# Design review: a minibinder against a Rieske domain-containing protein

The target was a Rieske domain-containing protein from Actinomycetota.

Target sequence: MGGPGPGWIRLCDADILPGTTVEATLADEDLVVWRTAGGVPCVMDARCPHQWTHLAFEGVVDGEELLCLTHFWRFTTDGAGWKENADGRRDRKGDIGVRGCLEMDGTIWTRQPESQPDPSPDRSSDRSAGG

Starting binder sequence: MSEAERLIIEIRKVAGLIYIEVMRIRVRAPGKLPEIEKKFRATLAKAGIKVNSNGDPDLKNKPLDKYSEDELRAYLAELRAFLAELEAL

Co-folded model of the target and the binder:
């Protein structure tokens, strides 16, 4: 049985260079897979929440963050959105979705999307700022 | 994806990093900005990039997809060299 266990699915090869992005798709969802300059892998929604920019093509890794080239919003590996001014002060912006990410045996794995409907009628969404 | 499309993507990425570095230099060493602007205009001229009246790339009148692959390669190389100079300041 390959992989890191139940609920994980293969996304792409792990041969992504530090400081680069690649396009990926999972279950009809567009994703970006990238590494920080320090080599930390990350799987994100591909679309910047501001103006729907595709970050695999119109984003660039700057140190430990993914920078959107449209209005220069930044995303940390936990998906927190910021905009940095010239003196390093940051304004909080909107977040981007982050997916599970494991690197194992030369492969990037992500969490399998939930495909089964939940029959519970009390389902509610709770937005958490701290993630 | 065509080679021209790939080159344009890389140009936009490097241009974004240049923008960030100039923004930081504006705080760190504002006295260097006139020299940096002069070098940037020389970079555009050397790469054959059409410029507007402000001396910036005139991408409205000649978008990047109207340049040849050789012109795009030259531009990318010049932008990378310019970025390296900015990072050394």
């Amino acid at each position: 049985m390959g992989g890191p266990g139940p609920g994980w699915i293969r996304l792409c090869d792990a041969d992504i260079l530090p400081g680069t992005t690649v396009e990926a798709t999972l279950a009809d969802e567009d994703l970006v897979v990238w590494r920080t300059a320090g080599g930390v892998p990350c799987v994100m929604d591909a679309r910047c929440p501001h103006q729907w920019t595709h970050l695999a093509f119109e984003g660039v890794v700057d140190g430990e963050e993914l920078l959107c080239l449209t209005h220069f919003w930044r995303f940390t590996t936990d998906g927190a959105g910021w905009k940095e001014n010239a003196d390093g002060r940051r304004d909080r912006k909107g977040d981007i979705g982050v997916r599970g990410c494991l690197e194992m045996d030369g492969t990037i794995w992500t969490r399998q999307p939930e495909s089964q409907p939940d029959p519970s009628p009390d389902r509610s969404s709770d937005r958490s700022a701290g993630g | 994806m065509s080679e021209a499309e790939r080159l344009i993507i890389e140009i936009r990425k490097v241009a974004g990093l240049i923008y960030i570095e100039v923004m930081r230099i504006r705080v760190r060493a504002p006295g260097k900005l006139p020299e940096i602007e002069k070098k940037f205009r020389a970079t555009l001229a050397k790469a054959g990039i059409k410029v507007n009246s402000n001396g910036d790339p005139d991408l409205k009148n000649k978008p990047l997809d109207k340049y040849s692959e050789d012109e795009l390669r030259a531009y990318l190389a010049e932008l990378r060299a310019f970025l390296a100079e900015l990072e050394a300041l």

All structures were modeled, so every effect on binding is a prediction, not a measurement.

## Trial 1: Asp56Glu

Asp56Glu, in a binder loop, was predicted to be helpful, and the variant became the template for further mutations. Neither aspartate nor glutamate held a consistent contact with the target, so the contacts did not explain the advantage of the longer acid.

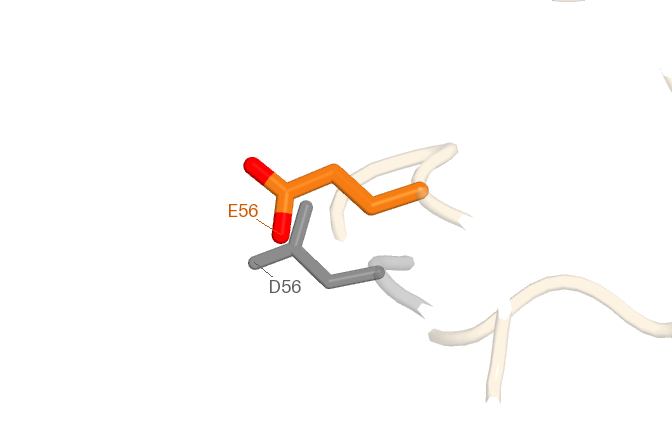
Asp56Glu, with the old side chain gray and the new one orange; target residues, blue in other close-ups, are too distant to appear. These views use one predicted model apiece and draw its polar contacts as dashes; some don't hold up in repeat predictions, and the text doesn't count them.

## Trial 2: Arg24Trp

The calculation disfavored Arg24Trp, in the binder's first helix. Arginine had formed a salt bridge with target Asp62, despite lying near the like charge of target Arg74. Tryptophan cannot supply that bridge, a plausible cost, although the variant could not be placed reliably on the target.

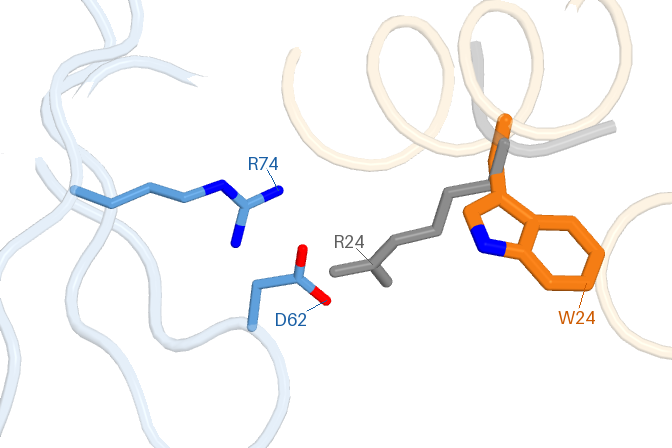
Binder Arg24Trp beside target Asp62 and Arg74.

## Trial 3: Lys13Arg

With Lys13Arg, also in the first helix, the binder was predicted to bind far worse. Lysine had hydrogen-bonded to target Thr21 and the backbone of target Ala56 while resting against target Phe57 and Val60. The variant had no dependable binding geometry. Arginine preserves the charge, which suggested that lysine's shape or compact amino group mattered too.

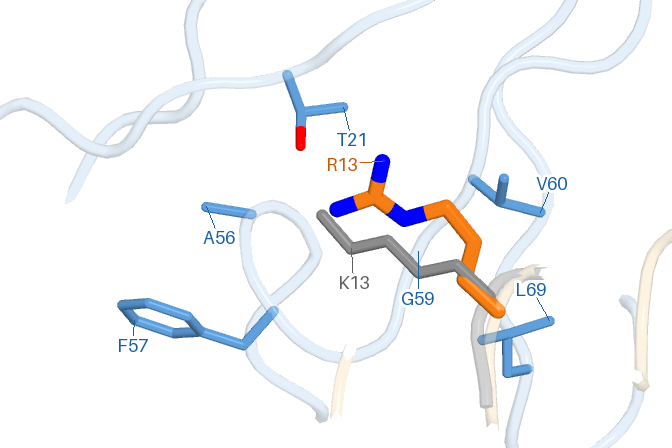
Lys13Arg overlaid on the template's pose, with target Thr21, Ala56, Phe57 and Val60.

## Trial 4: Arg24Asn

Arg24Asn was predicted to be harmful. Asparagine is polar, but neutral and much shorter than arginine, so it probably could not replace the salt bridge to target Asp62. Its own contacts remained uncertain.

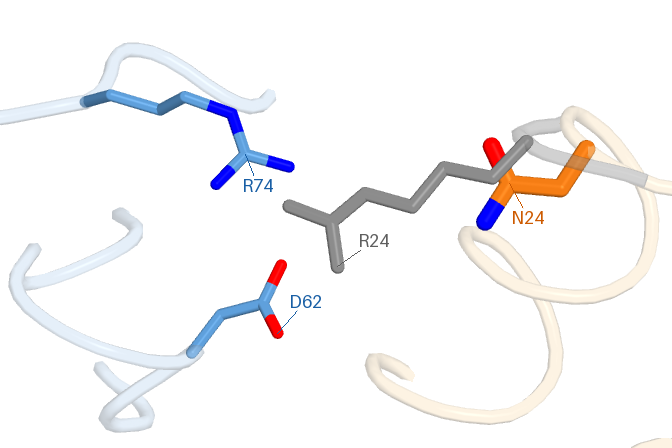
Binder Arg24Asn with target Asp62 and Arg74.

## Trial 5: Arg24Glu

The charge reversal Arg24Glu was disfavored by the calculation, and the model settled on no clear arrangement. Glutamate might in principle pair with target Arg74, but it would repel arginine's former partner, target Asp62. All three replacements pointed to that salt bridge being worth keeping.

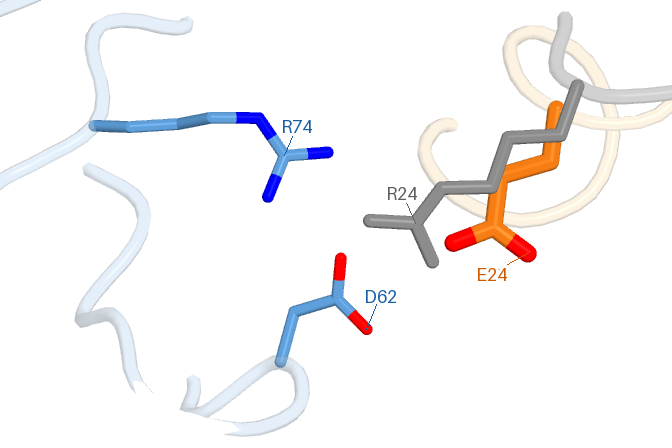
Binder Arg24Glu near target Asp62 and Arg74.

## Trial 6: Ile20Pro

The calculation strongly disfavored Ile20Pro. From the binder's first helix, isoleucine had made hydrophobic contact with target Leu67 and Phe72. Proline lacks the backbone hydrogen-bond donor that a helix needs, so it may have disturbed both the helix and this packing. No trustworthy complex emerged to distinguish those effects.

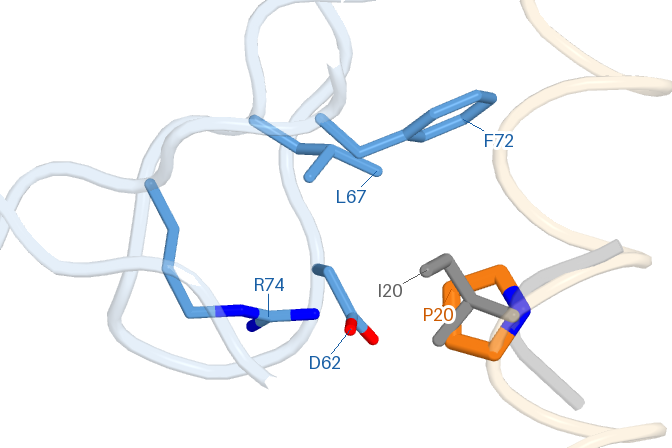
Ile20Pro overlaid on the template's pose, with target Asp62, Leu67, Phe72 and Arg74.

## Trial 7: Met1Trp

Met1Trp, at the binder's amino terminus, gave a variant predicted to bind worse. Methionine had leaned against target Phe57, whereas tryptophan's placement was unresolved. A rigid ring may have fitted there less easily than a flexible chain.

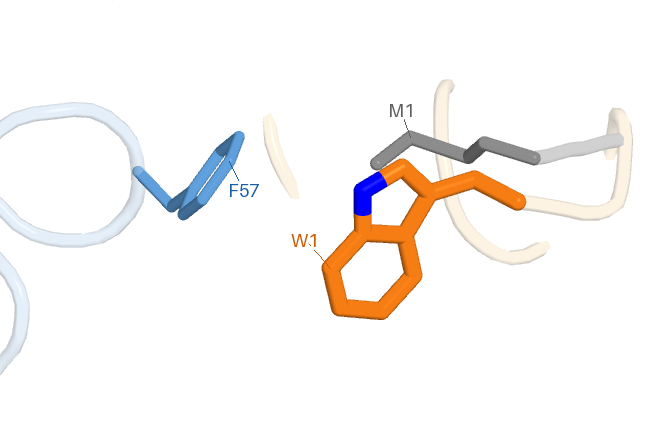
Binder Met1Trp next to target Phe57.

## Trial 8: Lys13Gln

Lys13Gln was predicted to be very harmful, and it left the binding mode in doubt. Glutamine can donate hydrogen bonds, but it is neutral and shorter than lysine. It apparently could not stand in for the ammonium group that had linked target Thr21 and the Ala56 backbone.

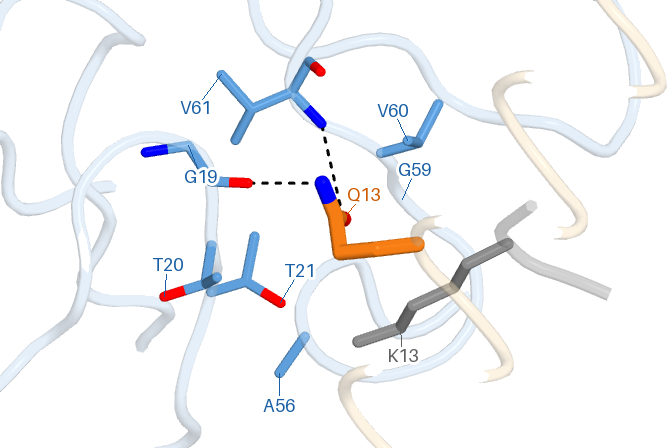
Binder Lys13Gln among target residues including Thr21, Ala56 and Val60.

## Trial 9: Lys13Tyr

The Lys13Tyr variant was predicted to bind far worse. An aromatic ring might seem suited to lysine's hydrophobic neighbors, target Phe57 and Val60, but no convincing fit was found. Tyrosine was perhaps too broad and stiff to combine packing with hydrogen bonding as lysine had.

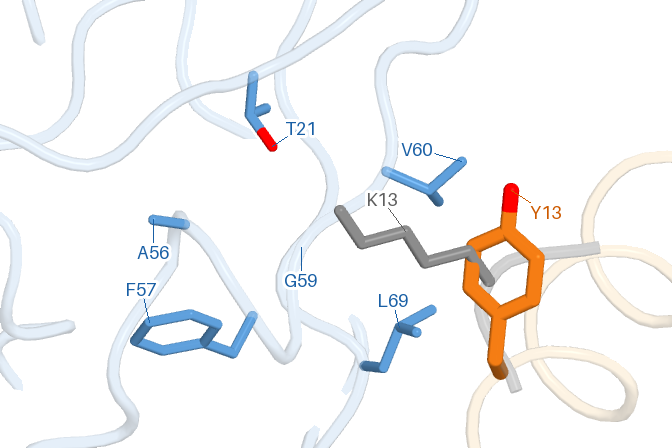
Binder Lys13Tyr with target Thr21, Ala56, Phe57 and Val60.

## Trial 10: Lys13Val

Lys13Val was heavily disfavored by the calculation. Valine's short side chain cannot make lysine's hydrogen bonds and probably offered less surface to target Phe57 and Val60. Where this variant sat on the target was unclear.

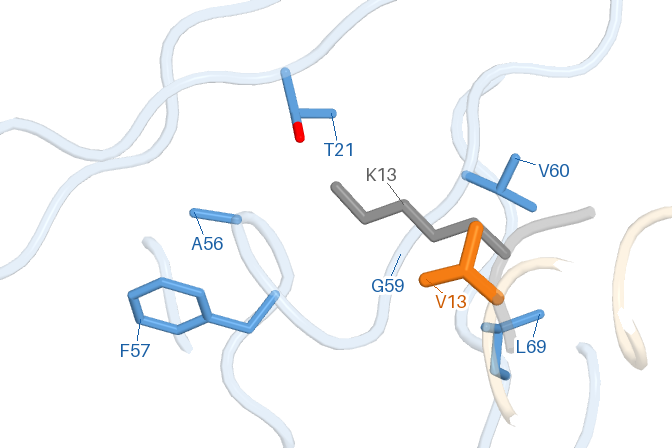
Binder Lys13Val near target Thr21, Ala56, Phe57 and Val60.

## Trial 11: Lys62Ala

With the loop mutation Lys62Ala, the binder was predicted to bind far better, and this variant became the template. Neither side chain engaged the target persistently, but contacts shifted elsewhere. Binder Met23 gained packing against target Asn85, binder Arg26 against target Ala86, and binder Glu56 against target Phe72, which binder Ile20 no longer contacted.

The benefit therefore appeared indirect. Removing a long, charged side chain may have let the loop and first helix settle differently against the target.

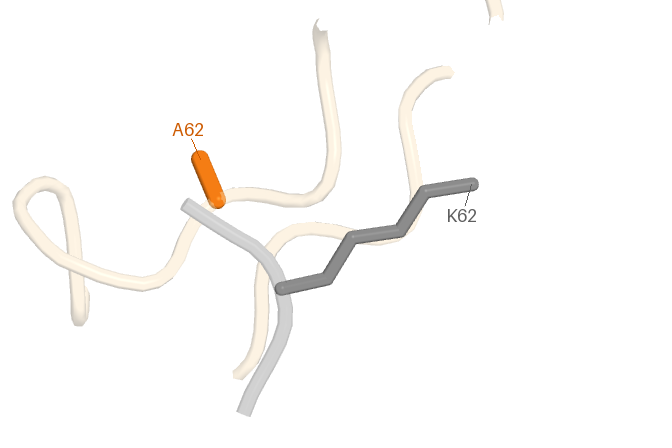
Lys62Ala, with the previous binder overlaid on the new pose and no target residue near enough to draw.

## Trial 12: Lys13Val

Applied to the updated template, Lys13Val was predicted to be very harmful. Here lysine had lain against target Val60 and Leu69, without its earlier hydrogen bonds, and valine retained only Leu69. Binder Leu17 also lost target Asp62, and binder Met23 lost target Asn85.

A new contact between binder Lys60 and target Thr70 did not compensate, nor did the separation of binder Arg24 from target Arg74. The result suggested that lysine's reach mattered as well as its hydrogen bonding.

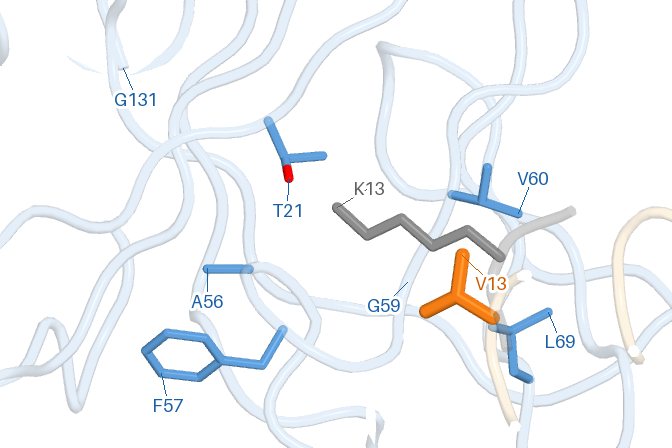
Binder Lys13Val with surrounding target residues, including Val60 and Leu69.

## Trial 13: Val27Phe

Val27Phe, in the first helix, was predicted to be harmless but brought no clear gain and was not kept. Valine had only grazed target Asp87, while phenylalanine rested against both Asp87 and Gly88. Binder Arg26 meanwhile lost its contact with target Ala86. That loss may have offset the added packing, or an aspartate and a glycine may simply have offered little to an aromatic ring.

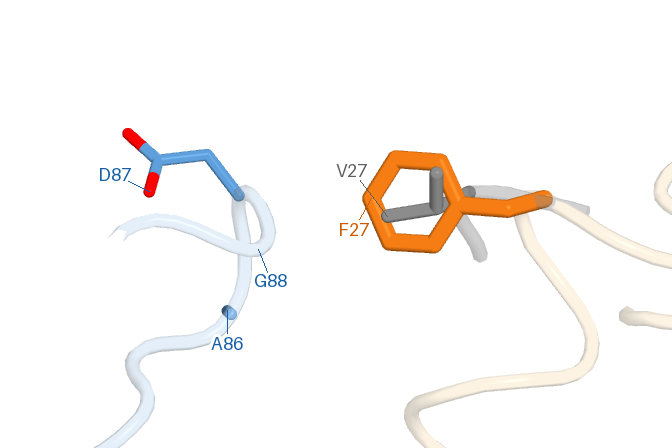
Binder Val27Phe beside target Ala86, Asp87 and Gly88.

## Trial 14: Gly16Leu

The calculation disfavored Gly16Leu, in the first helix. Glycine had made only glancing contact with target Leu67, Leu69 and Phe72, and leucine packed against these and target Val60. Binder Arg12 also reached target Leu69, and binder Lys13 hydrogen-bonded to the backbone of target Phe57.

However, binder Met23, Arg26 and Leu59 lost their respective contacts with target Asn85, Ala86 and Leu69. Leucine matched the patch chemically, but its bulk may have displaced other parts of the binder.

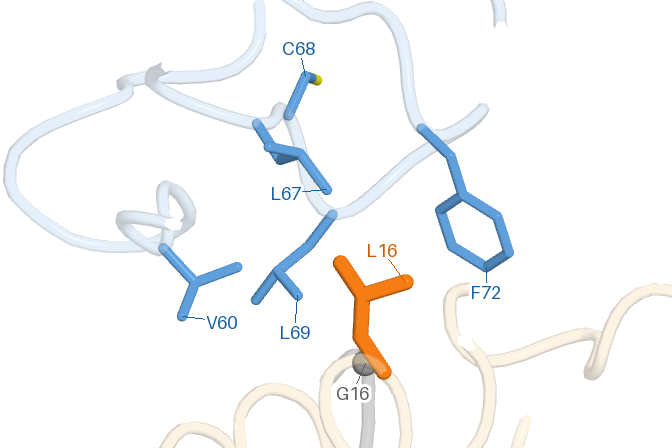
Binder Gly16Leu facing target Val60, Leu67, Leu69 and Phe72.

## Trial 15: Met23Arg

Met23Arg, in the first helix, was favored by the calculation and entered the template. Methionine had rested against target Glu84 and Asn85. Arginine kept the Glu84 packing, added a salt bridge to it and hydrogen-bonded to the Asn85 backbone. These polar interactions presumably outweighed its proximity to target Arg74.

Elsewhere, binder Lys13, Tyr19 and Ile20 gained contacts with target Phe57, Leu67 and Asp62, respectively, and binder Arg24 no longer lay close to target Arg74. Binder Leu17 lost target Asp62, and binder Arg26 lost target Ala86.

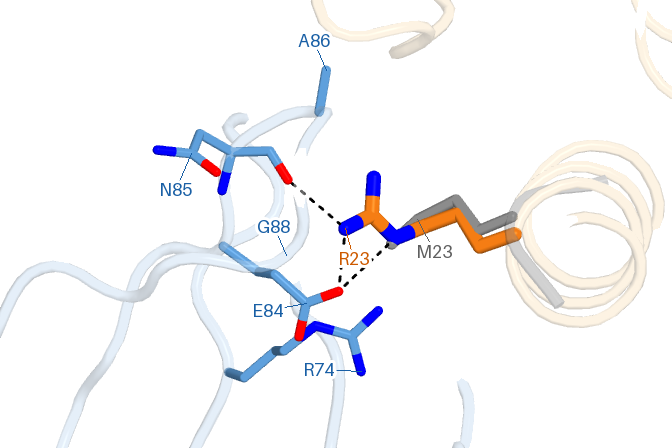
Met23Arg, with the previous binder overlaid on the new pose, near target Arg74, Glu84 and Asn85.

## Trial 16: Leu17Tyr

Leu17Tyr, in the first helix, left predicted binding about the same and was not carried forward. Tyrosine preserved leucine's contact with target Val60 and added a hydrogen bond to the backbone of target Gly19. That bond may have done little more than replace bonds to water.

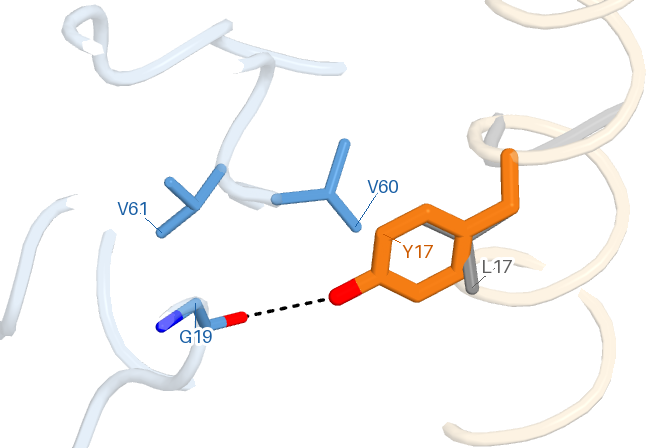
Binder Leu17Tyr with target Gly19, Val60 and Val61.

## The design with Met23Arg, Asp56Glu and Lys62Ala

The best design overall was the template from trial 15. It was predicted to bind far better than the starting binder, and its interface was modeled with confidence.

Final binder sequence: MSEAERLIIEIRKVAGLIYIEVRRIRVRAPGKLPEIEKKFRATLAKAGIKVNSNGEPDLKNAPLDKYSEDELRAYLAELRAFLAELEAL

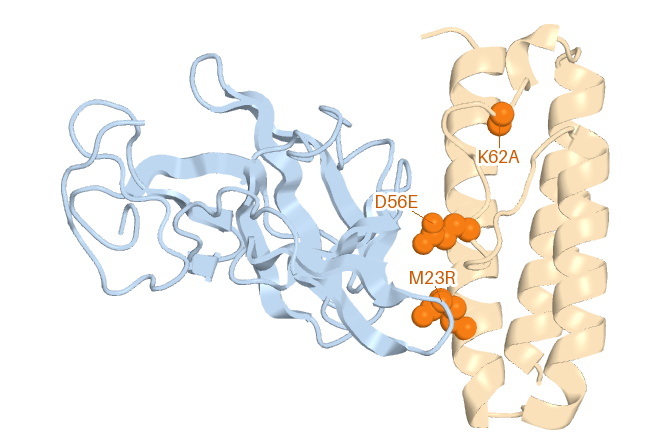
The final complex, with the target pale blue, the binder pale orange and the side chains changed by Met23Arg, Asp56Glu and Lys62Ala as orange spheres.

## What the predictions favor

The predictions favored a binder helix with a hydrophobic middle and positive charges on either side. Binder Leu17 covered target Val60, while binder Tyr19 and Ile20 together covered target Leu67 and Phe72. Binder Arg12, Arg23 and Arg24 paired with target Glu58, Glu84 and Asp62, respectively, though Arg12 and Tyr19 were never varied. Binder position 13 called for lysine, which combined packing against target Phe57 and Val60 with hydrogen bonds to target Thr21 and Ala56.

A binder loop completed the interface. Its Asn54 hydrogen-bonded to the backbone of target Glu84 and Ala86, and its Glu56, preferred over aspartate, ultimately formed a salt bridge with target Lys83. Binder Pro57 met target Phe72, binder Leu59 met target Leu69, and binder Lys60 met target Thr70 and His71. Alanine was strongly preferred to lysine at binder position 62, despite making no lasting contact itself.

On the binder, the calculations argued most strongly against replacing Lys13 or putting proline at position 20. They also disfavored replacing Arg24, enlarging Gly16 to leucine and placing tryptophan at position 1. Aromatic side chains at positions 17 and 27 were tolerated, but their extra contacts brought no predicted gain in binding.